# Nanobody replacements against ClpP

The target was the Clp protease ClpP from Roseibium sp. RKSG952.

Target sequence: MTLYMKIGGRPALEQALVELRFKLRADAGFSFLTQPEHYLSNGDLCEFLVFLCGGAPLYEGLPVNVVFGPLCPTHDAFDAFSGHLARSVCKGDIQVENDIVDLLNKVRPSILPGNTDAALANSGDVAEQVMH

Starting nanobody, numbered sequentially along the chain: QVQLVESGGGLVQAGGSLRLSCTASGRTSDIFQVAWFRQAPGKERDRVSAIDWILDRTWYHDSVKGRFTISRDNAKNTVYLQMNSLKPEDTAVYYCAAFGTYPRRGGTSYDYWGQGTQVTVSS

Co-folded model of the target and the binder:
Amino acid sequence: MTLYMKIGGRPALEQALVELRFKLRADAGFSFLTQPEHYLSNGDLCEFLVFLCGGAPLYEGLPVNVVFGPLCPTHDAFDAFSGHLARSVCKGDIQVENDIVDLLNKVRPSILPGNTDAALANSGDVAEQVMH
Amino acid sequence: QVQLVESGGGLVQAGGSLRLSCTASGRTSDIFQVAWFRQAPGKERDRVSAIDWILDRTWYHDSVKGRFTISRDNAKNTVYLQMNSLKPEDTAVYYCAAFGTYPRRGGTSYDYWGQGTQVTVSS
């Protein structure tokens, strides 16, 4: 059984994005986001999550940094967003919550390619060695 | 920002096999998905197979399912297309293309393309 089926498929993801609107409004860490509804109603966000959870073999919408950038401009915002989203879909199942967070963490470099804090202190990755 | 180089094309008898390689260099962290396309003379370019760069999930056009296998070697930044049971209708120039994490062209997902490699299947 795929993660997508375990969480209830597209309807569950759509419901989670509706709930996420309220969670972001209540989180002071997202006060920078003046119109959370605008970005959360993006169909490509839902389609990406369908893909990520195993509901589709490909994602062909807008680039993920365009979809997530306004919502997750920093690593702290990304962590909080991921946690809120995972809790909205997991229905109290901690393993499902962790699985969603882990999948989102694999996408983090595509959304936040630059390292801006403790990660820079340990930077030895290929991006740091590319001539700029 | 990303360069793609294909190799492995050639002439092969029907029923034979070839393995194509697509090696990525540059800012490979910008890659989200790699696909193989093919274009026969006088025909439009068609997507044959794709693999996402993060989860290794795969997609195949119906005309190649069961015969072609796409795979990735993370250590080498290389995507392979194993083509078995080749048919004359598989004859085409095969292109490697990459879908990136930022927009470079209006209206398309694939911003980076290789030069192509010829595959010719004789009967």

All structures and binding effects described here were predicted by computation, and none was measured.

## Trial 1: L55R/G100A

With L55R/G100A, the nanobody was predicted to bind far more weakly than the starting design, which remained the incumbent. In CDR2, L55 had rested against target L103 and K106, while G100 in CDR3 had grazed target P63. The variant could not be placed reliably. A positive charge beside a lysine might have been unwelcome, as might a stiffer loop, but the two replacements could not be separated.

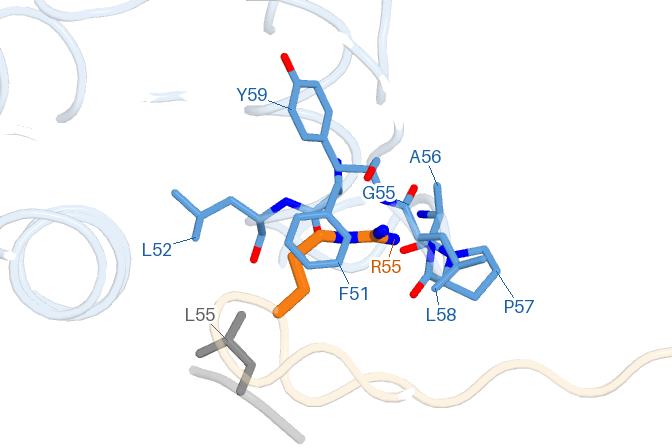
L55R overlaid on the earlier pose near target F51, L52 and Y59, with the old side chain gray, the new one orange and target residues blue. These views use one predicted model apiece and draw its polar contacts as dashes; some don't hold up in repeat predictions, and the text doesn't count them.

## Trial 2: T101S

T101S left predicted binding about the same, and the incumbent stayed. The CDR3 threonine had hydrogen-bonded through its backbone to target N65 and leaned on target S110. Serine, a methyl group smaller, only brushed target P63. The contacts did not explain why this cost so little.

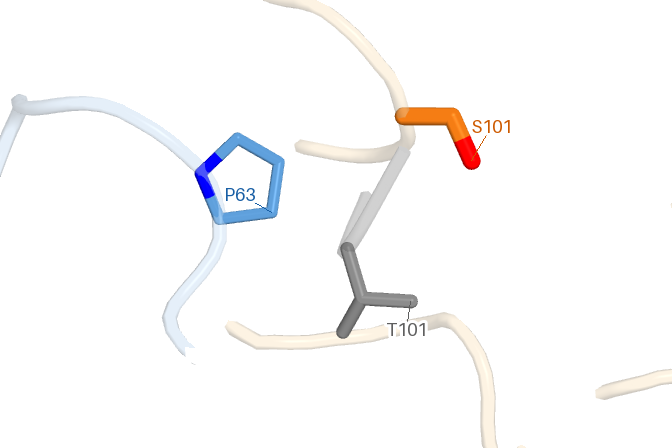
T101S beside target P63, with the old binder overlaid on the new pose.

## Trial 3: I54T/P103G

I54T/P103G was predicted to stabilize the complex and became the incumbent. In CDR2, I54 had packed against target K106 and V107; threonine only skimmed these and target S110. In CDR3, glycine gave up the proline's contact with target V66. However, the pose shifted, and binder L55 gained hydrophobic contacts with target F51 and V107. A smaller neighbour or a freer loop may have let the nanobody settle differently, though neither replacement was tested alone.

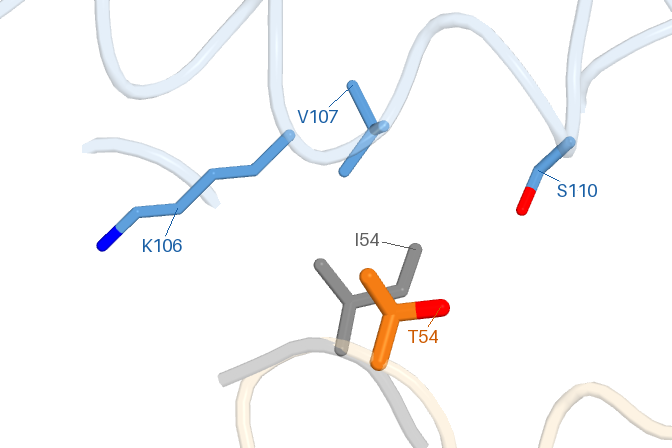
I54T with target K106, V107 and S110.

## Trial 4: F32W/R57K

Predicted binding hardly changed with F32W/R57K, so neither replacement was kept. In CDR1, F32 had contacted target Y59 and V64. In a shifted pose, the larger tryptophan also reached target F48, F51 and S110 and hydrogen-bonded to the backbone of target Y59. In CDR2, R57 had bonded to the backbones of target F51 and L52, whereas lysine held only F51, still packing against it. Gain and loss may have cancelled.

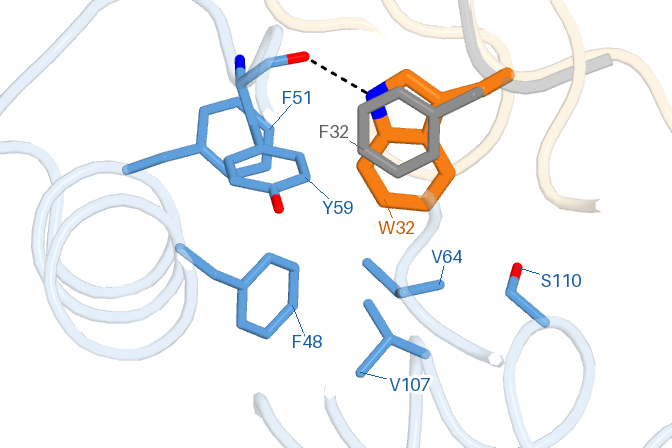
F32W among target F48, F51, Y59 and V64.

## Trial 5: F32M/W59M

F32M/W59M was a much poorer predicted binder and was dropped. Binder F32 had lain against target Y59 and V64, and W59 in CDR2 against target P57 and L58. With both rings gone, no dependable pose emerged. Flexible methionines probably could not supply the same broad, rigid surfaces, although either loss might have dominated.

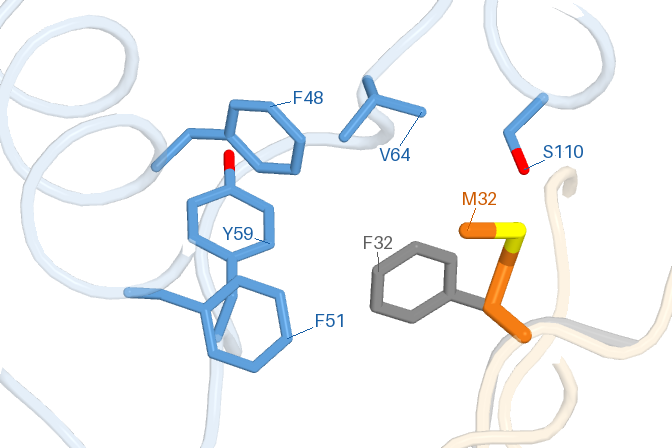
F32M overlaid on the earlier pose near target F48, F51 and Y59.

## Trial 6: T101S

On the I54T/P103G background, T101S was predicted to bind more tightly, and it joined the incumbent. Threonine had made only glancing contact with target P63, N65 and S110. Serine formed a backbone-to-backbone hydrogen bond with target N65, and both packed against and hydrogen-bonded to target S110. Binder F32 also gained target F48, and binder T54 settled against target K106. Shedding the methyl group apparently let the loop lie closer, but only in this context, since the same replacement had been neutral in trial 2.

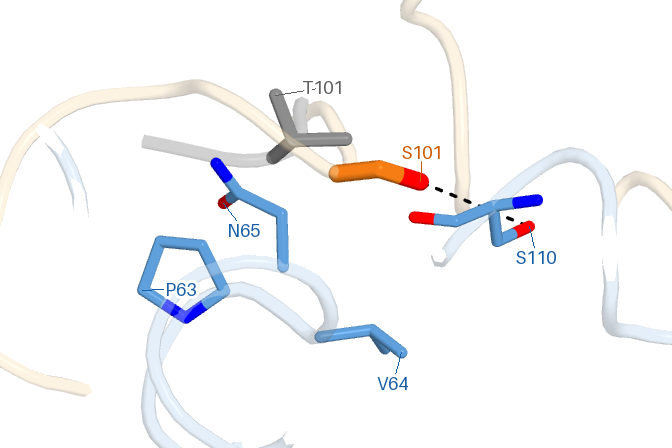
T101S with target P63, V64, N65 and S110.

## Trial 7: S101T/R104L

S101T/R104L was predicted to destabilize the complex severely, leaving the incumbent in place. Binder S101 had bonded to target N65 and S110, while R104, also in CDR3, had lightly touched target P63. The variant had no reliable pose. Restoring threonine undid the previous improvement, but earlier designs had docked with it, so the leucine probably contributed.

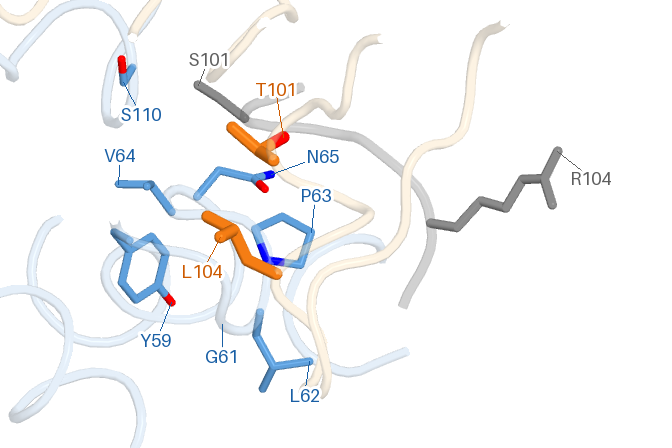
S101T and R104L overlaid on the earlier pose near target P63, N65 and S110.

## Trial 8: Y102T

Y102T gave a far poorer predicted binder and was set aside. The CDR3 tyrosine had packed against target N65 and P113; the short threonine scarcely reached N65. The pose moved, and binder S101 lost its backbone bond to target N65. The ring thus seemed both to cover target surface and to steady its neighbour.

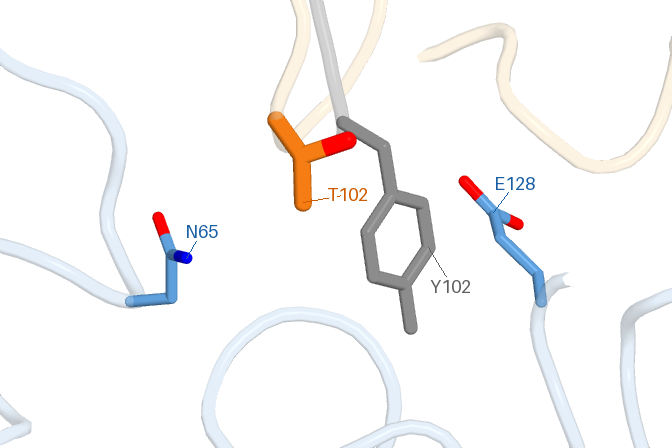
Y102T with target N65 and E128, the old binder overlaid on the new pose.

## Trial 9: F99R/Y102T

The F99R/Y102T variant was predicted to bind much more weakly, and the incumbent stood. In CDR3, F99 had grazed target Y59 and E60. Arginine packed against the oppositely charged E60, but binder T102 held no lasting contact in place of the tyrosine's. As the pose shifted, binder R105 gained a salt bridge to target D44 and binder L55 reached target L52, while binder F32 lost target F48, V64 and S110. Y102T alone could have accounted for the decline.

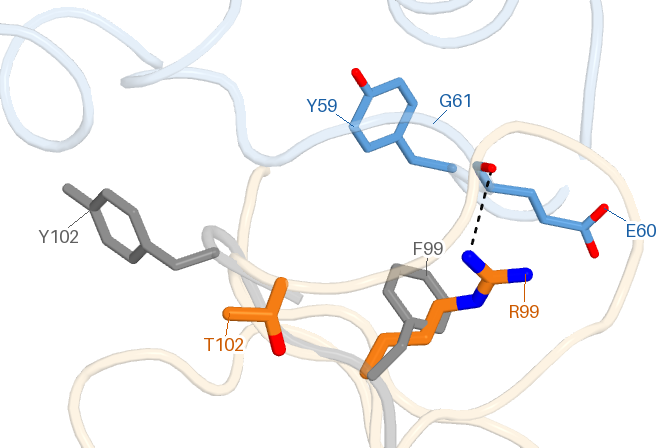
F99R and Y102T with target Y59, E60 and G61, the old binder overlaid on the new pose.

## Trial 10: R105K/T108I

A large predicted destabilization of the complex followed R105K/T108I, and both CDR3 replacements were discarded. Binder R105 had made no persistent contact, and lysine merely brushed target P63. Isoleucine packed against target E60, as threonine had. Losing a hydroxyl beside an acid might have mattered, but these small contact changes did not explain so large an effect.

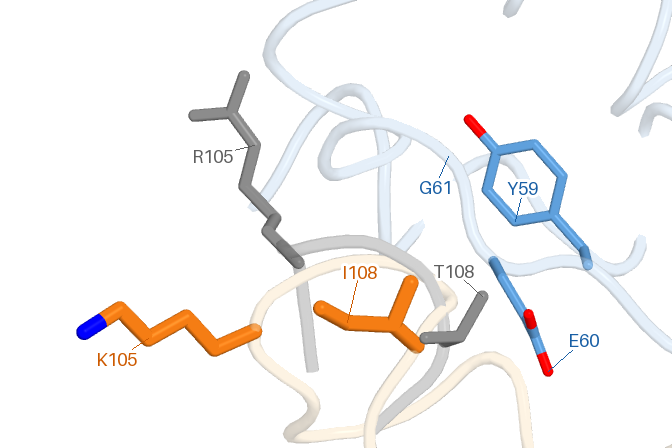
R105K and T108I with target Y59, E60 and G61, the old binder overlaid on the new pose.

## Trial 11: F99Y/Y102T

F99Y/Y102T was predicted to bind far more weakly than the incumbent and was not kept. Where binder F99 had only skimmed the target, tyrosine hydrogen-bonded to the backbone of target Y59, and binder R105 picked up target L62. Yet binder T102 retained only target N65, losing P113, and binder S101 again lost its backbone bond. The new contacts apparently could not make up for the missing ring.

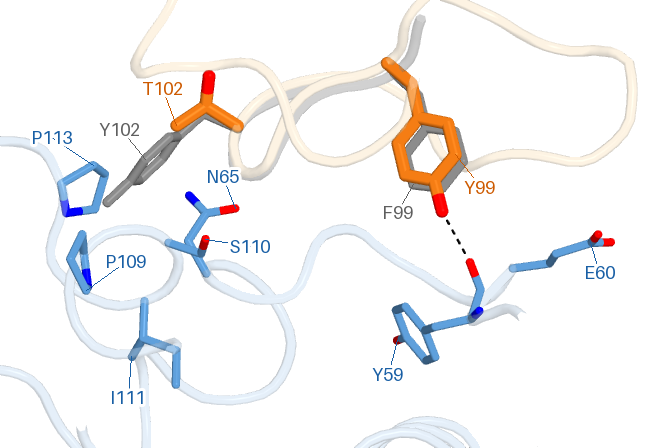
F99Y and Y102T with target Y59, E60, N65 and P113.

## Trial 12: F99M/G107S

F99M/G107S produced a better predicted binder, which took over as the incumbent. Methionine, like phenylalanine before it, made only slight contact with target Y59. Further along CDR3, glycine had hovered by target E60, G61 and L62, whereas serine packed against target P63. Binder F32 gained target F51, binder Q33 bonded to the backbone of target Y59, and the backbone of binder G103 bonded to target N65. These scattered gains suggested better seating of the loops, attributable only to the pair.

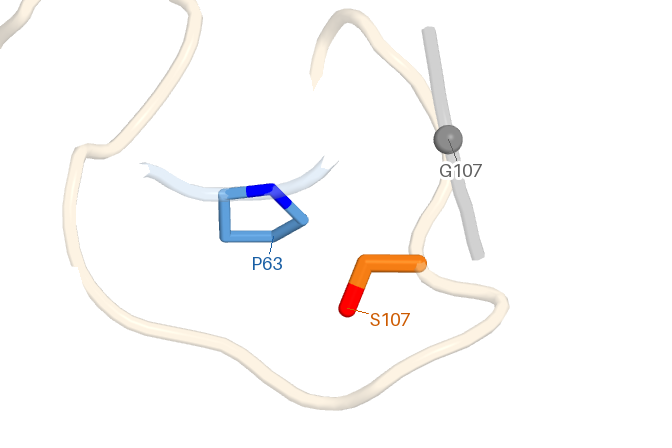
G107S beside target P63, with the old binder overlaid on the new pose.

## Trial 13: T108I/S109G

T108I/S109G was predicted to destabilize the complex, so the incumbent was retained. Neither CDR3 position contacted the target steadily, before or after. Even so, binder S101 lost a backbone bond to target V64, and binder R105 lost the salt bridge to target D44 that it made in the incumbent. The replacements may have acted indirectly, through loop shape.

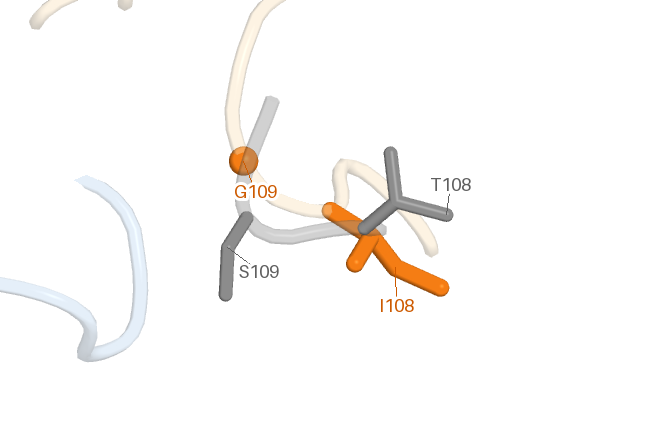
T108I and S109G, with no target residue close enough to be drawn.

## Trial 14: D52N/G106D

D52N/G106D made little difference to predicted binding and was not adopted. In CDR2, asparagine packed against target F51 just as the similarly shaped aspartate had, while CDR3 position 106 stayed without steady contact. Binder L55 gained target L52, and binder M99 and S109 engaged target E60. Meanwhile, binder F32 lost target F51 and Y59, and binder R105 lost its salt bridge. The exchanges seemed to balance.

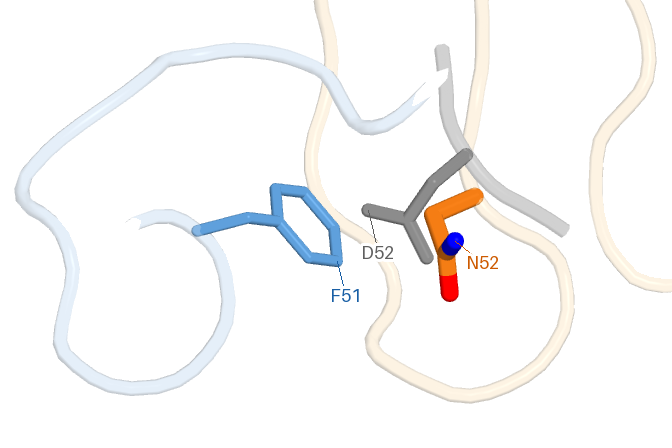
D52N beside target F51.

## Trial 15: Y102T

On the incumbent carrying F99M/G107S, Y102T was predicted to bind much more weakly and was rejected. Tyrosine had spanned target N65, S110 and P113 and hydrogen-bonded to the backbone of target P109. Threonine kept only N65. Binder F32 also lost target F51, binder Q33 its hydrogen bond and binder R105 its salt bridge, suggesting that the tyrosine braced much of the interface.

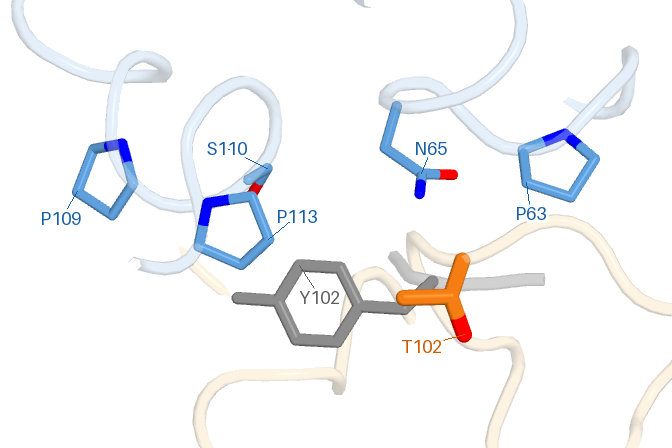
Y102T among target N65, P109, S110 and P113.

## Trial 16: L55M

L55M yielded a poorer predicted binder, and the incumbent held. Leucine had bridged target F51, K106 and V107. Methionine kept F51 and reached target L52 but left the other two. Both side chains are hydrophobic, so leucine's branched shape probably suited this spot better.

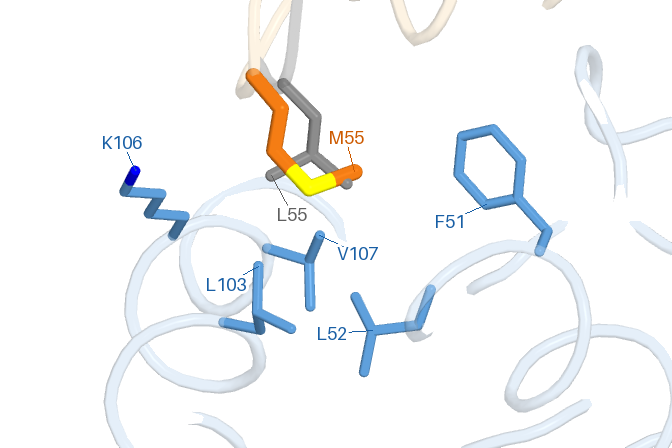
L55M with target F51, L52, K106 and V107.

## The best design and what the predictions favored

The best design came from trial 12 and carried I54T, F99M, T101S, P103G and G107S. It was a far better predicted binder than the start, with a confidently modelled interface.

Final sequence: QVQLVESGGGLVQAGGSLRLSCTASGRTSDIFQVAWFRQAPGKERDRVSAIDWTLDRTWYHDSVKGRFTISRDNAKNTVYLQMNSLKPEDTAVYYCAAMGSYGRRGSTSYDYWGQGTQVTVSS

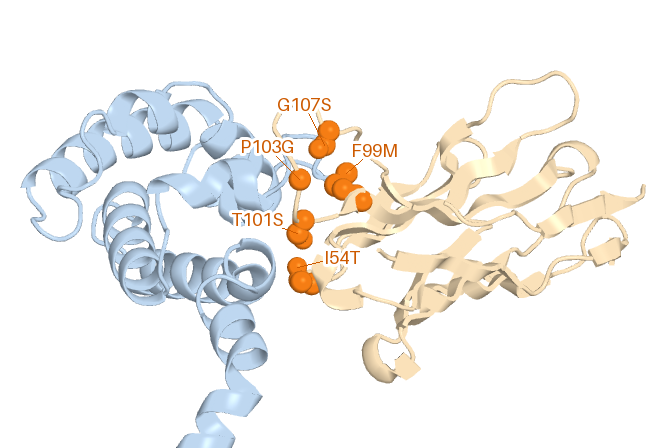
The whole final complex, with the target pale blue, the binder pale orange and side chains that differ from the start as orange spheres.

The predictions favored hydrophobic cover for the target's aromatic patch. Binder F32 lay against target F48, F51 and Y59, binder W59 against target P57 and L58, and the branched binder L55 between target F51 and V107. Around these, binder R57 and Q33 bonded to target backbone, while framework R47 and CDR3 R105 paired with target E60 and D44, respectively.

In CDR3, the clearest preference was for tyrosine at 102, long enough to reach target P109 and P113. Small residues flanked it, with S101 and G103 bonding through their backbones along target V64 and N65. T54, G103, M99 and S107 were favored only as members of pairs.

The predictions argued against shrinking binder Y102, exchanging binder L55 for methionine, or removing the rings at 32 and 59 together. They also urged caution near the end of CDR3, where even residues without target contacts appeared to matter.